The surface this binder covers is a patchwork of helix, strand and loop on its target, a HicB family protein. It mixes aromatic rings and smaller nonpolar side chains with several acidic ones. The binder is a 94-residue minibinder, and each step tries one swap on the best design so far.

The target sequence: MEKEYVYPAVLAFGYDEGRLWAANFVGLSGCWVEGEDREDVIKRAPEVLKEYLKCCIEAEWPIPGPPKADDLEAADVGEVIIVKCRI

The starting binder: SAVEALVASGAMSEELKEMYEELMEVARTSRSSIKFIKLYTRFVKDLLEEGVVTQEQYEEMRDFPFENFSVDPNARKYFAEEARERIERILAAN

In silico complex, binder last:
Amino acid sequence: MEKEYVYPAVLAFGYDEGRLWAANFVGLSGCWVEGEDREDVIKRAPEVLKEYLKCCIEAEWPIPGPPKADDLEAADVGEVIIVKCRI
Amino acid sequence: SAVEALVASGAMSEELKEMYEELMEVARTSRSSIKFIKLYTRFVKDLLEEGVVTQEQYEEMRDFPFENFSVDPNARKYFAEEARERIERILAAN
């Protein structure tokens, strides 16, 4: 049975003093991807999200819901992108 | 370190020590969390199966990647350090 998951991520450059682009899934602790190229980070984000959620399932951990608006505003240091994956 | 002490006493296998060392290298060098989380999950399960940690310690370690490090987008750089510190603290208690 296949299910679609949709989560926002904050995409920014200059994480850790301007070294890399990163997409950080706010509210999904430990779910992030970084790289030297913005487009590459965006392209890899769905797979990283997918593998993260698969790890949650394998560990029998509750999958967190998408972040609340207050959480996104607190993290607003970059562009919000919407990332989708199917498991 | 707590890992070295446990290996020296025979409480932890050399295979687990090697996995821990790989985990710390992945934490330092990976450009995404996936390799770390997969290896971390396996490491913690193996600690339980070898009797190195109690069920309660296992549950604390198991939950770490999914419940800590708030919504702060800069938290990713501290993730590996927090994992290392938690592992050392729990193992040192044994």

All the structures and changes in binding described here are computed predictions, not measurements.

## Step 1: Position 66

Is the variant with F to L at position 66 worse at binding the target than the starting design? No, it is predicted to be equivalent. The swap replaces an aromatic ring in the binder's helix 4 with a smaller, branched side chain. Neither version can be placed reliably on the target, so there are no contacts to compare, and the starting design stays.

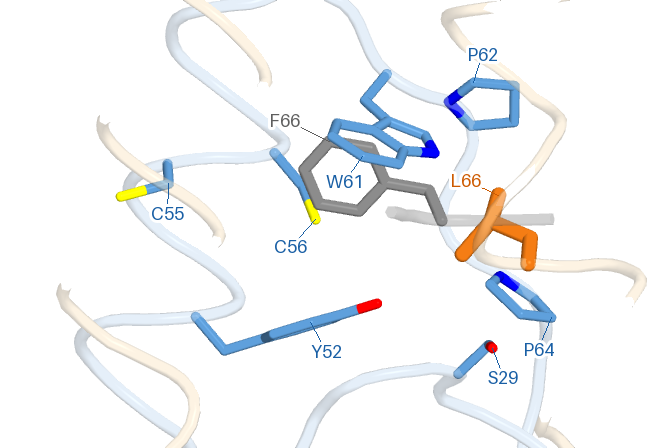
F to L at position 66, with the old side chain in gray, the new one in orange, and target residues including Y52, C56 and W61 in blue. Each close-up shows one of several predicted models, with close polar atoms joined by dashes; the text goes by what most predictions agree on, which may be fewer bonds.

## Step 2: Position 34

What happens to binding with I to V at position 34? It is expected to stay put. Valine keeps the branched, greasy character of this helix 3 residue with one carbon fewer. Where the binder sits remains uncertain, and I34 is kept.

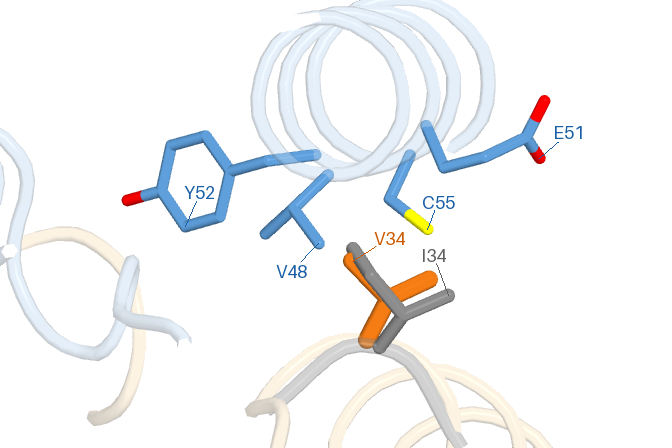
I to V at position 34, with target residues V48, E51, Y52 and C55.

## Step 3: Position 77

How does K to S at position 77 look for binding? Unremarkable, with predicted binding about the same. A long, positive side chain in helix 5 becomes short and neutral, but the binder finds no dependable position with either. K77 stays.

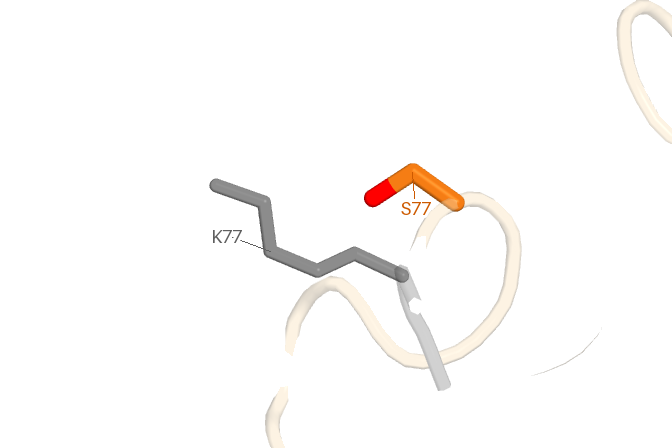
K to S at position 77, with the old binder laid onto the new pose and no target residue near enough to draw.

## Step 4: Position 31

Does R to A at position 31 impair binding? No, modelled binding is left much as it was. Alanine strips this loop residue of its charge and most of its length. The binder's placement is still unresolved, and the swap is dropped.

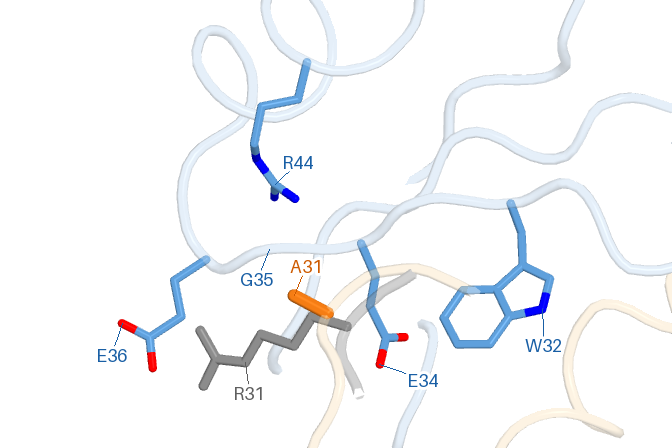
R to A at position 31, with target residues including W32, E34 and E36.

## Step 5: Position 73

Is P to T at position 73 something I'd regret ordering? Not really; predicted binding hardly moves. Removing a proline generally loosens a loop like this one, but with no trustworthy arrangement of the two proteins, nothing can be read from the interface. P73 remains.

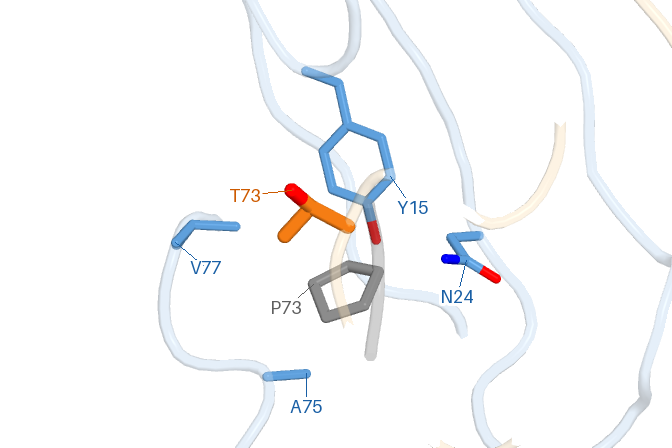
P to T at position 73, with target residues Y15, N24, A75 and V77.

## Step 6: Position 31

Is the variant with R to L at position 31 worse at binding than the best design so far? No, it is computed to be equivalent. A larger nonpolar side chain in this loop does no more than alanine to settle the binder on the target. The starting design carries on.

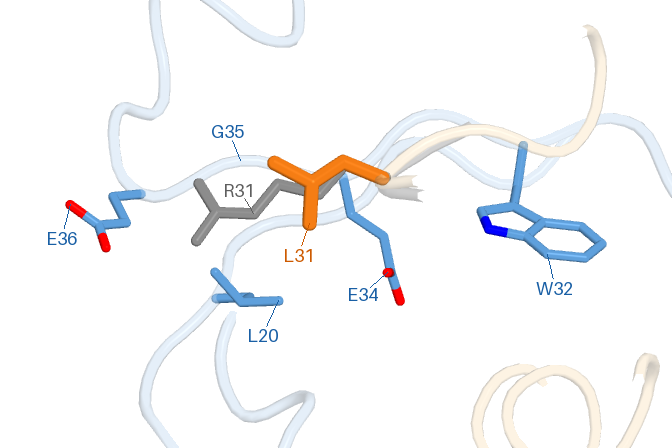
R to L at position 31, with target residues including L20, W32 and E34.

## Step 7: Position 79

What happens to binding with F to Y at position 79? It is predicted to go up. The binder now takes a well-defined position, with Y79 in helix 5 resting against the target's G30.

Glycine has no side chain, so it leaves backbone exposed for a ring to lie on. Tyrosine's extra hydroxyl may suit that partly polar surface, although no hydrogen bond appears and the contact alone doesn't explain the gain. Y79 is carried forward.

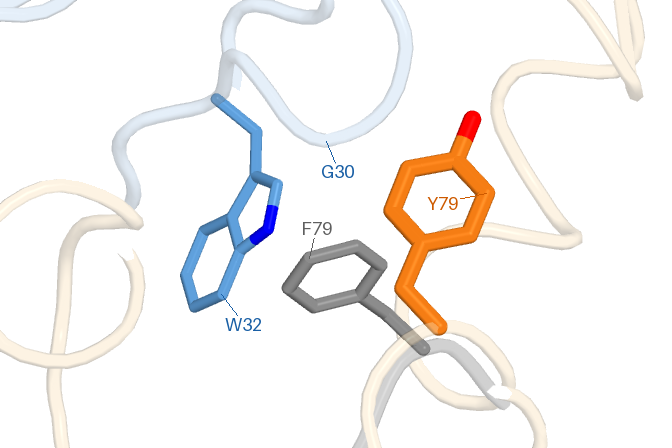
F to Y at position 79, with target residues G30 and W32.

## Step 8: Position 66

How does F to L at position 66 look for binding with Y79 in place? Poor; predicted binding deteriorates. In the best design so far, F66 nestles among the target's Y52, C55, C56, A59 and W61, and its backbone hydrogen-bonds to W61. With leucine, the binder's placement becomes uncertain again.

Leucine probably lacks the breadth to fill this aromatic and sulfur-rich patch, and F66 stays. The same swap looks neutral in step 1, presumably because that design has no settled interface to lose.

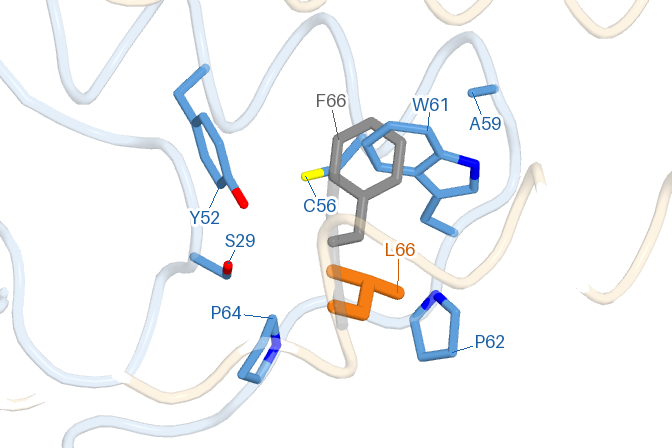
F to L at position 66, with target residues including Y52, C56, A59 and W61.

## Step 9: Position 76

Does R to L at position 76 impair binding? No, it is predicted to remain intact. From helix 5, R76 forms salt bridges with the target's D16 and E34 and lies against W32 and E34. Leucine only grazes W32.

The binder shifts, and its R31 forms a salt bridge with target E34 while giving up a backbone hydrogen bond to that residue. The new pairing may offset the loss. With no net gain, R76 is kept.

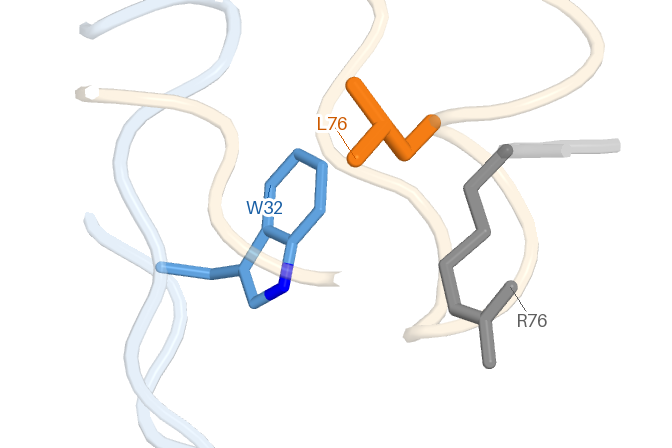
R to L at position 76 beside target W32, with the old binder laid onto the new pose.

## Step 10: Position 76

Would I regret ordering R to Q at position 76, binding-wise? Not really; expected binding is about the same. Glutamine is polar but uncharged, so it also loses the salt bridges, and it just brushes target W32. The binder shifts here too, with its R31 pairing with target E34 and its S33 losing a backbone hydrogen bond to target W32. The swap is set aside.

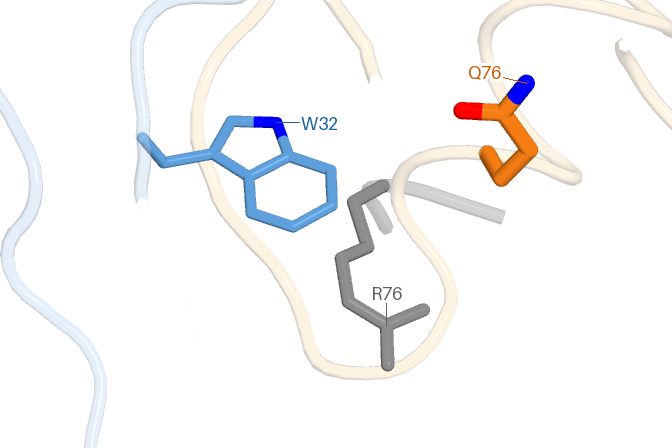
R to Q at position 76 beside target W32, with the old binder laid onto the new pose.

## Step 11: Position 76

Is the variant with R to N at position 76 worse at binding than the best design so far? No, the prediction is about level. Asparagine sits against target W32 without arginine's salt bridges. In all three replacements, the binder's R31 picks up a salt bridge with target E34, which suggests that one arginine can cover for the other. R76 stays.

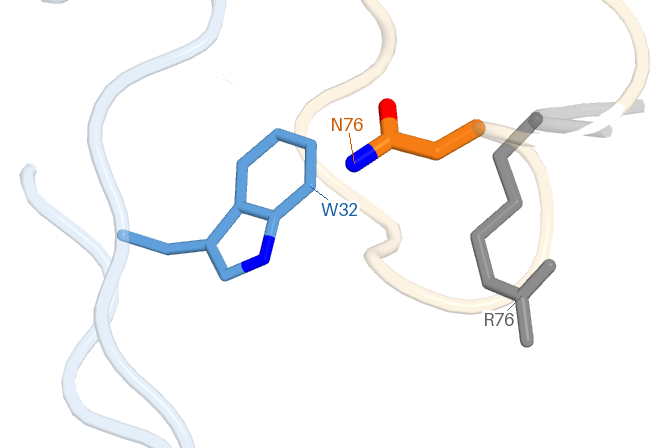
R to N at position 76 beside target W32, with the old binder laid onto the new pose.

## Step 12: Position 69

What happens to binding with F to T at position 69? It is predicted to go up by a large margin. F69, in a binder loop, only skims the target's S29, and T69 makes no consistent contact at all.

The gains show up in helix 3, where the binder's F36, Y40 and T41 now meet the target's W32, W61 and A59, respectively. Some contacts go, including binder I34 with target Y52 and the salt bridge from binder K38 to target E51. A small polar residue in the loop may let the binder seat itself better, but these exchanges don't clearly explain so big a change. T69 is carried forward.

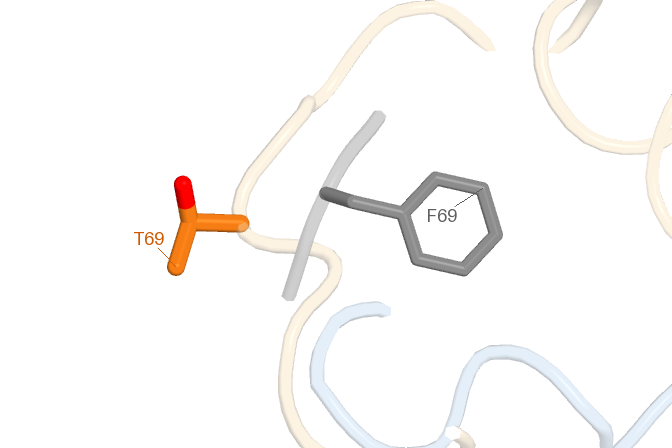
F to T at position 69, with the old binder laid onto the new pose and no target residue near enough to draw.

## Step 13: Position 37

How does I to F at position 37 look for binding? Promising: predicted binding improves. From helix 3, I37 touches the target's Y52 and C55. Phenylalanine keeps both and extends to C56 and W61, so its broader ring probably fills more of the hydrophobic patch that binder F66 also uses.

Meanwhile, binder I34 regains target Y52 and binder K38 recovers its salt bridge with target E51, while the binder's R31 and S32 lose contacts. F37 joins Y79 and T69 in the best design so far.

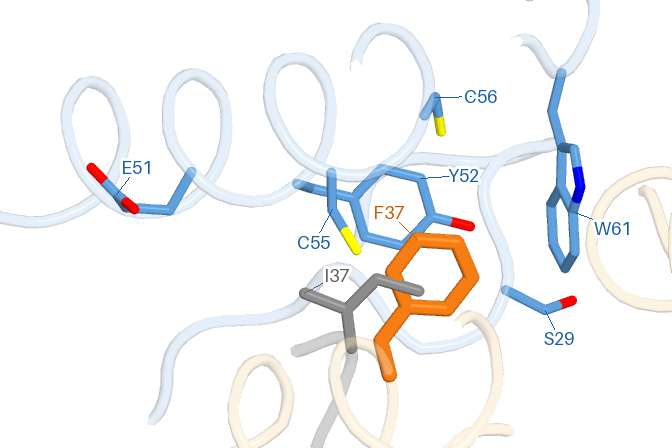
I to F at position 37, with target residues including Y52, C55, C56 and W61.

## Step 14: Position 70

Does S to N at position 70 impair binding? Yes, modelled binding is impaired. This loop serine lightly touches the target's V26, whereas asparagine has no lasting contact. So faint a touch hardly explains the decline, and the larger side chain may simply suit the loop less well. S70 is retained.

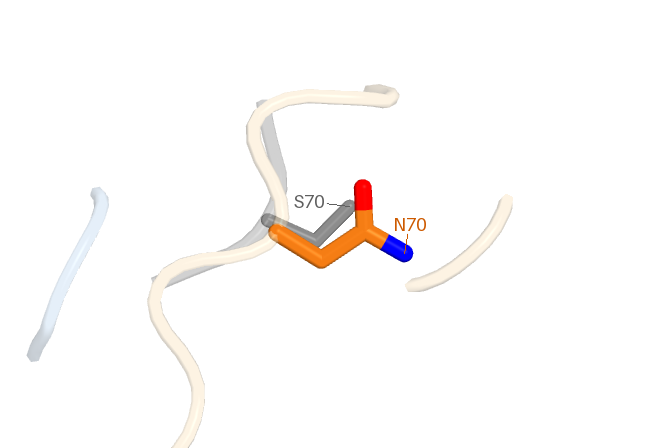
S to N at position 70, with no target residue near enough to draw.

## Step 15: Position 36

Is F to Y at position 36 a swap I'd regret ordering? Not really; predicted binding is essentially unchanged. In the best design so far, this helix 3 ring no longer keeps regular contact with the target, and tyrosine doesn't restore it. The added hydroxyl apparently has nothing on the target to engage, and F36 stays.

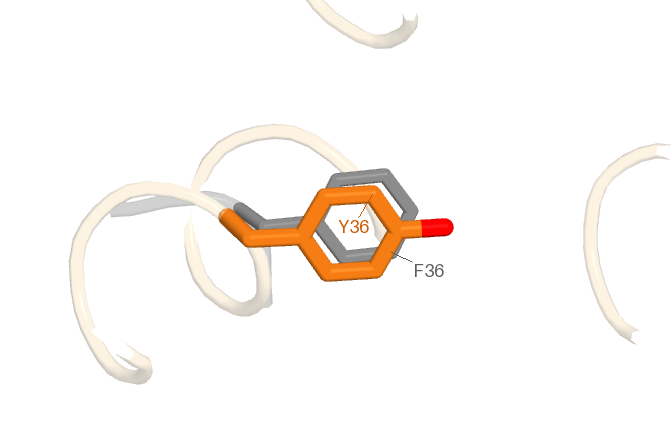
F to Y at position 36, with no target residue near enough to draw.

## Step 16: Position 65

Is the variant with P to A at position 65 worse at binding than the best design so far? Yes, it is predicted to be worse. P65, in helix 4, hydrogen-bonds through its backbone to the target's S29. Alanine keeps the bond to S29's backbone but loses the other link to that residue, instead bonding to target Y52 and touching W61.

Nearby, the binder's F66, T41 and V71 lose contact with the target's Y52, C55 and V26, respectively. Proline's rigidity may hold this region in a shape that helps other side chains fit. P65 is kept.

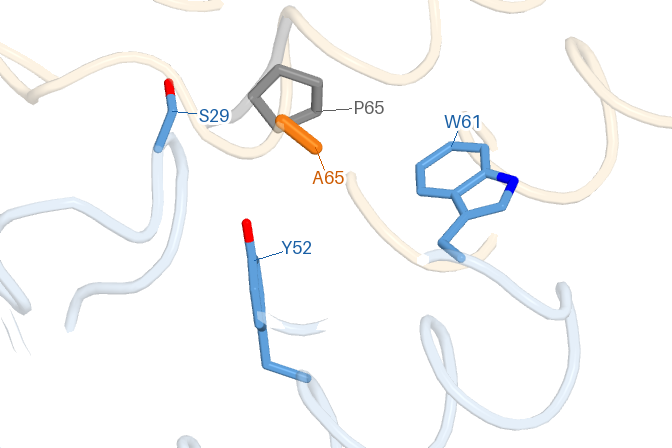
P to A at position 65, with target residues S29, Y52 and W61.

## Step 17: Position 73

What happens to binding with P to A at position 73? It is expected to stay put. The loop proline makes glancing contact with the target's A12, Y15 and N24, while alanine settles against Y15 alone. The trade appears roughly even, and P73 remains.

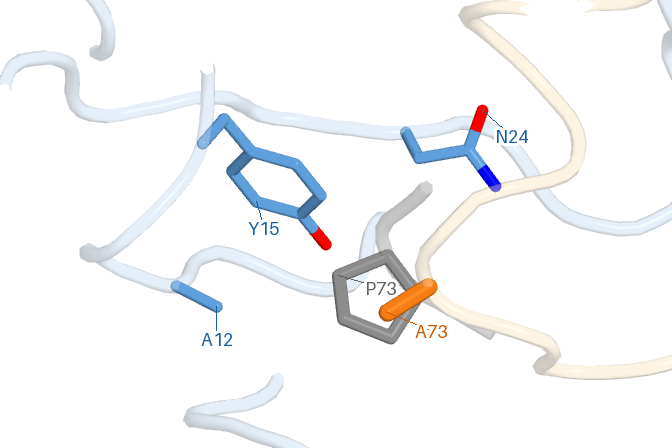
P to A at position 73, with target residues A12, Y15 and N24.

## What this target wants

The best design overall carries F to Y at position 79, F to T at position 69 and I to F at position 37. It is predicted to bind far better than the start, with a confidently modelled interface.

Its sequence: SAVEALVASGAMSEELKEMYEELMEVARTSRSSIKFFKLYTRFVKDLLEEGVVTQEQYEEMRDFPFENTSVDPNARKYYAEEARERIERILAAN

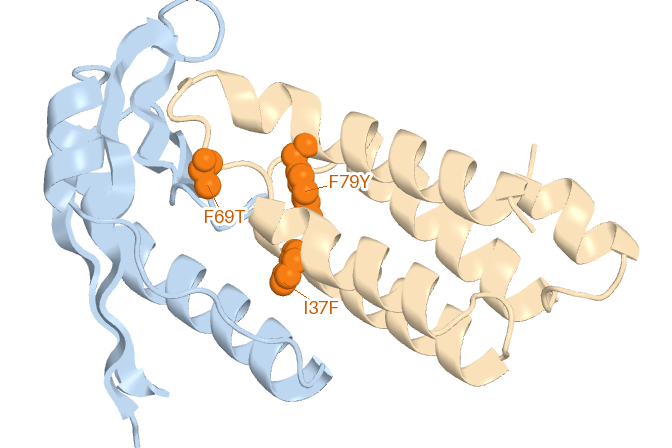
The whole final complex, with the target in pale blue, the binder in pale orange and the side chains that differ from the start as orange spheres.

The predictions favor aromatic rings at binder positions 37 and 66, set against the target's Y52, C56 and W61. Smaller aliphatic side chains fare worse at both once the interface is established. Around them, the binder's I34, Y40, T41, V44, Y58 and R62 cover more of this patch, while K38 pairs with target E51 and K45 hydrogen-bonds to the backbone of target A59. These supporting roles are read from the modelled structure and are mostly untested by swaps.

Along the target's S29 and G30 loop, the predictions favor proline at binder position 65 and tyrosine at 79. In the binder's own loop, they prefer the small polar T69 and S70, beside V71, which meets the target's V26, A75 and V77. Binder position 76 is tolerant despite its salt bridge, position 73 accepts alanine, and position 36 accepts tyrosine.

By these predictions, the things to avoid are shrinking the central rings, trading P65 for alanine, and putting phenylalanine at 69 or asparagine at 70, positions that matter even with little direct contact.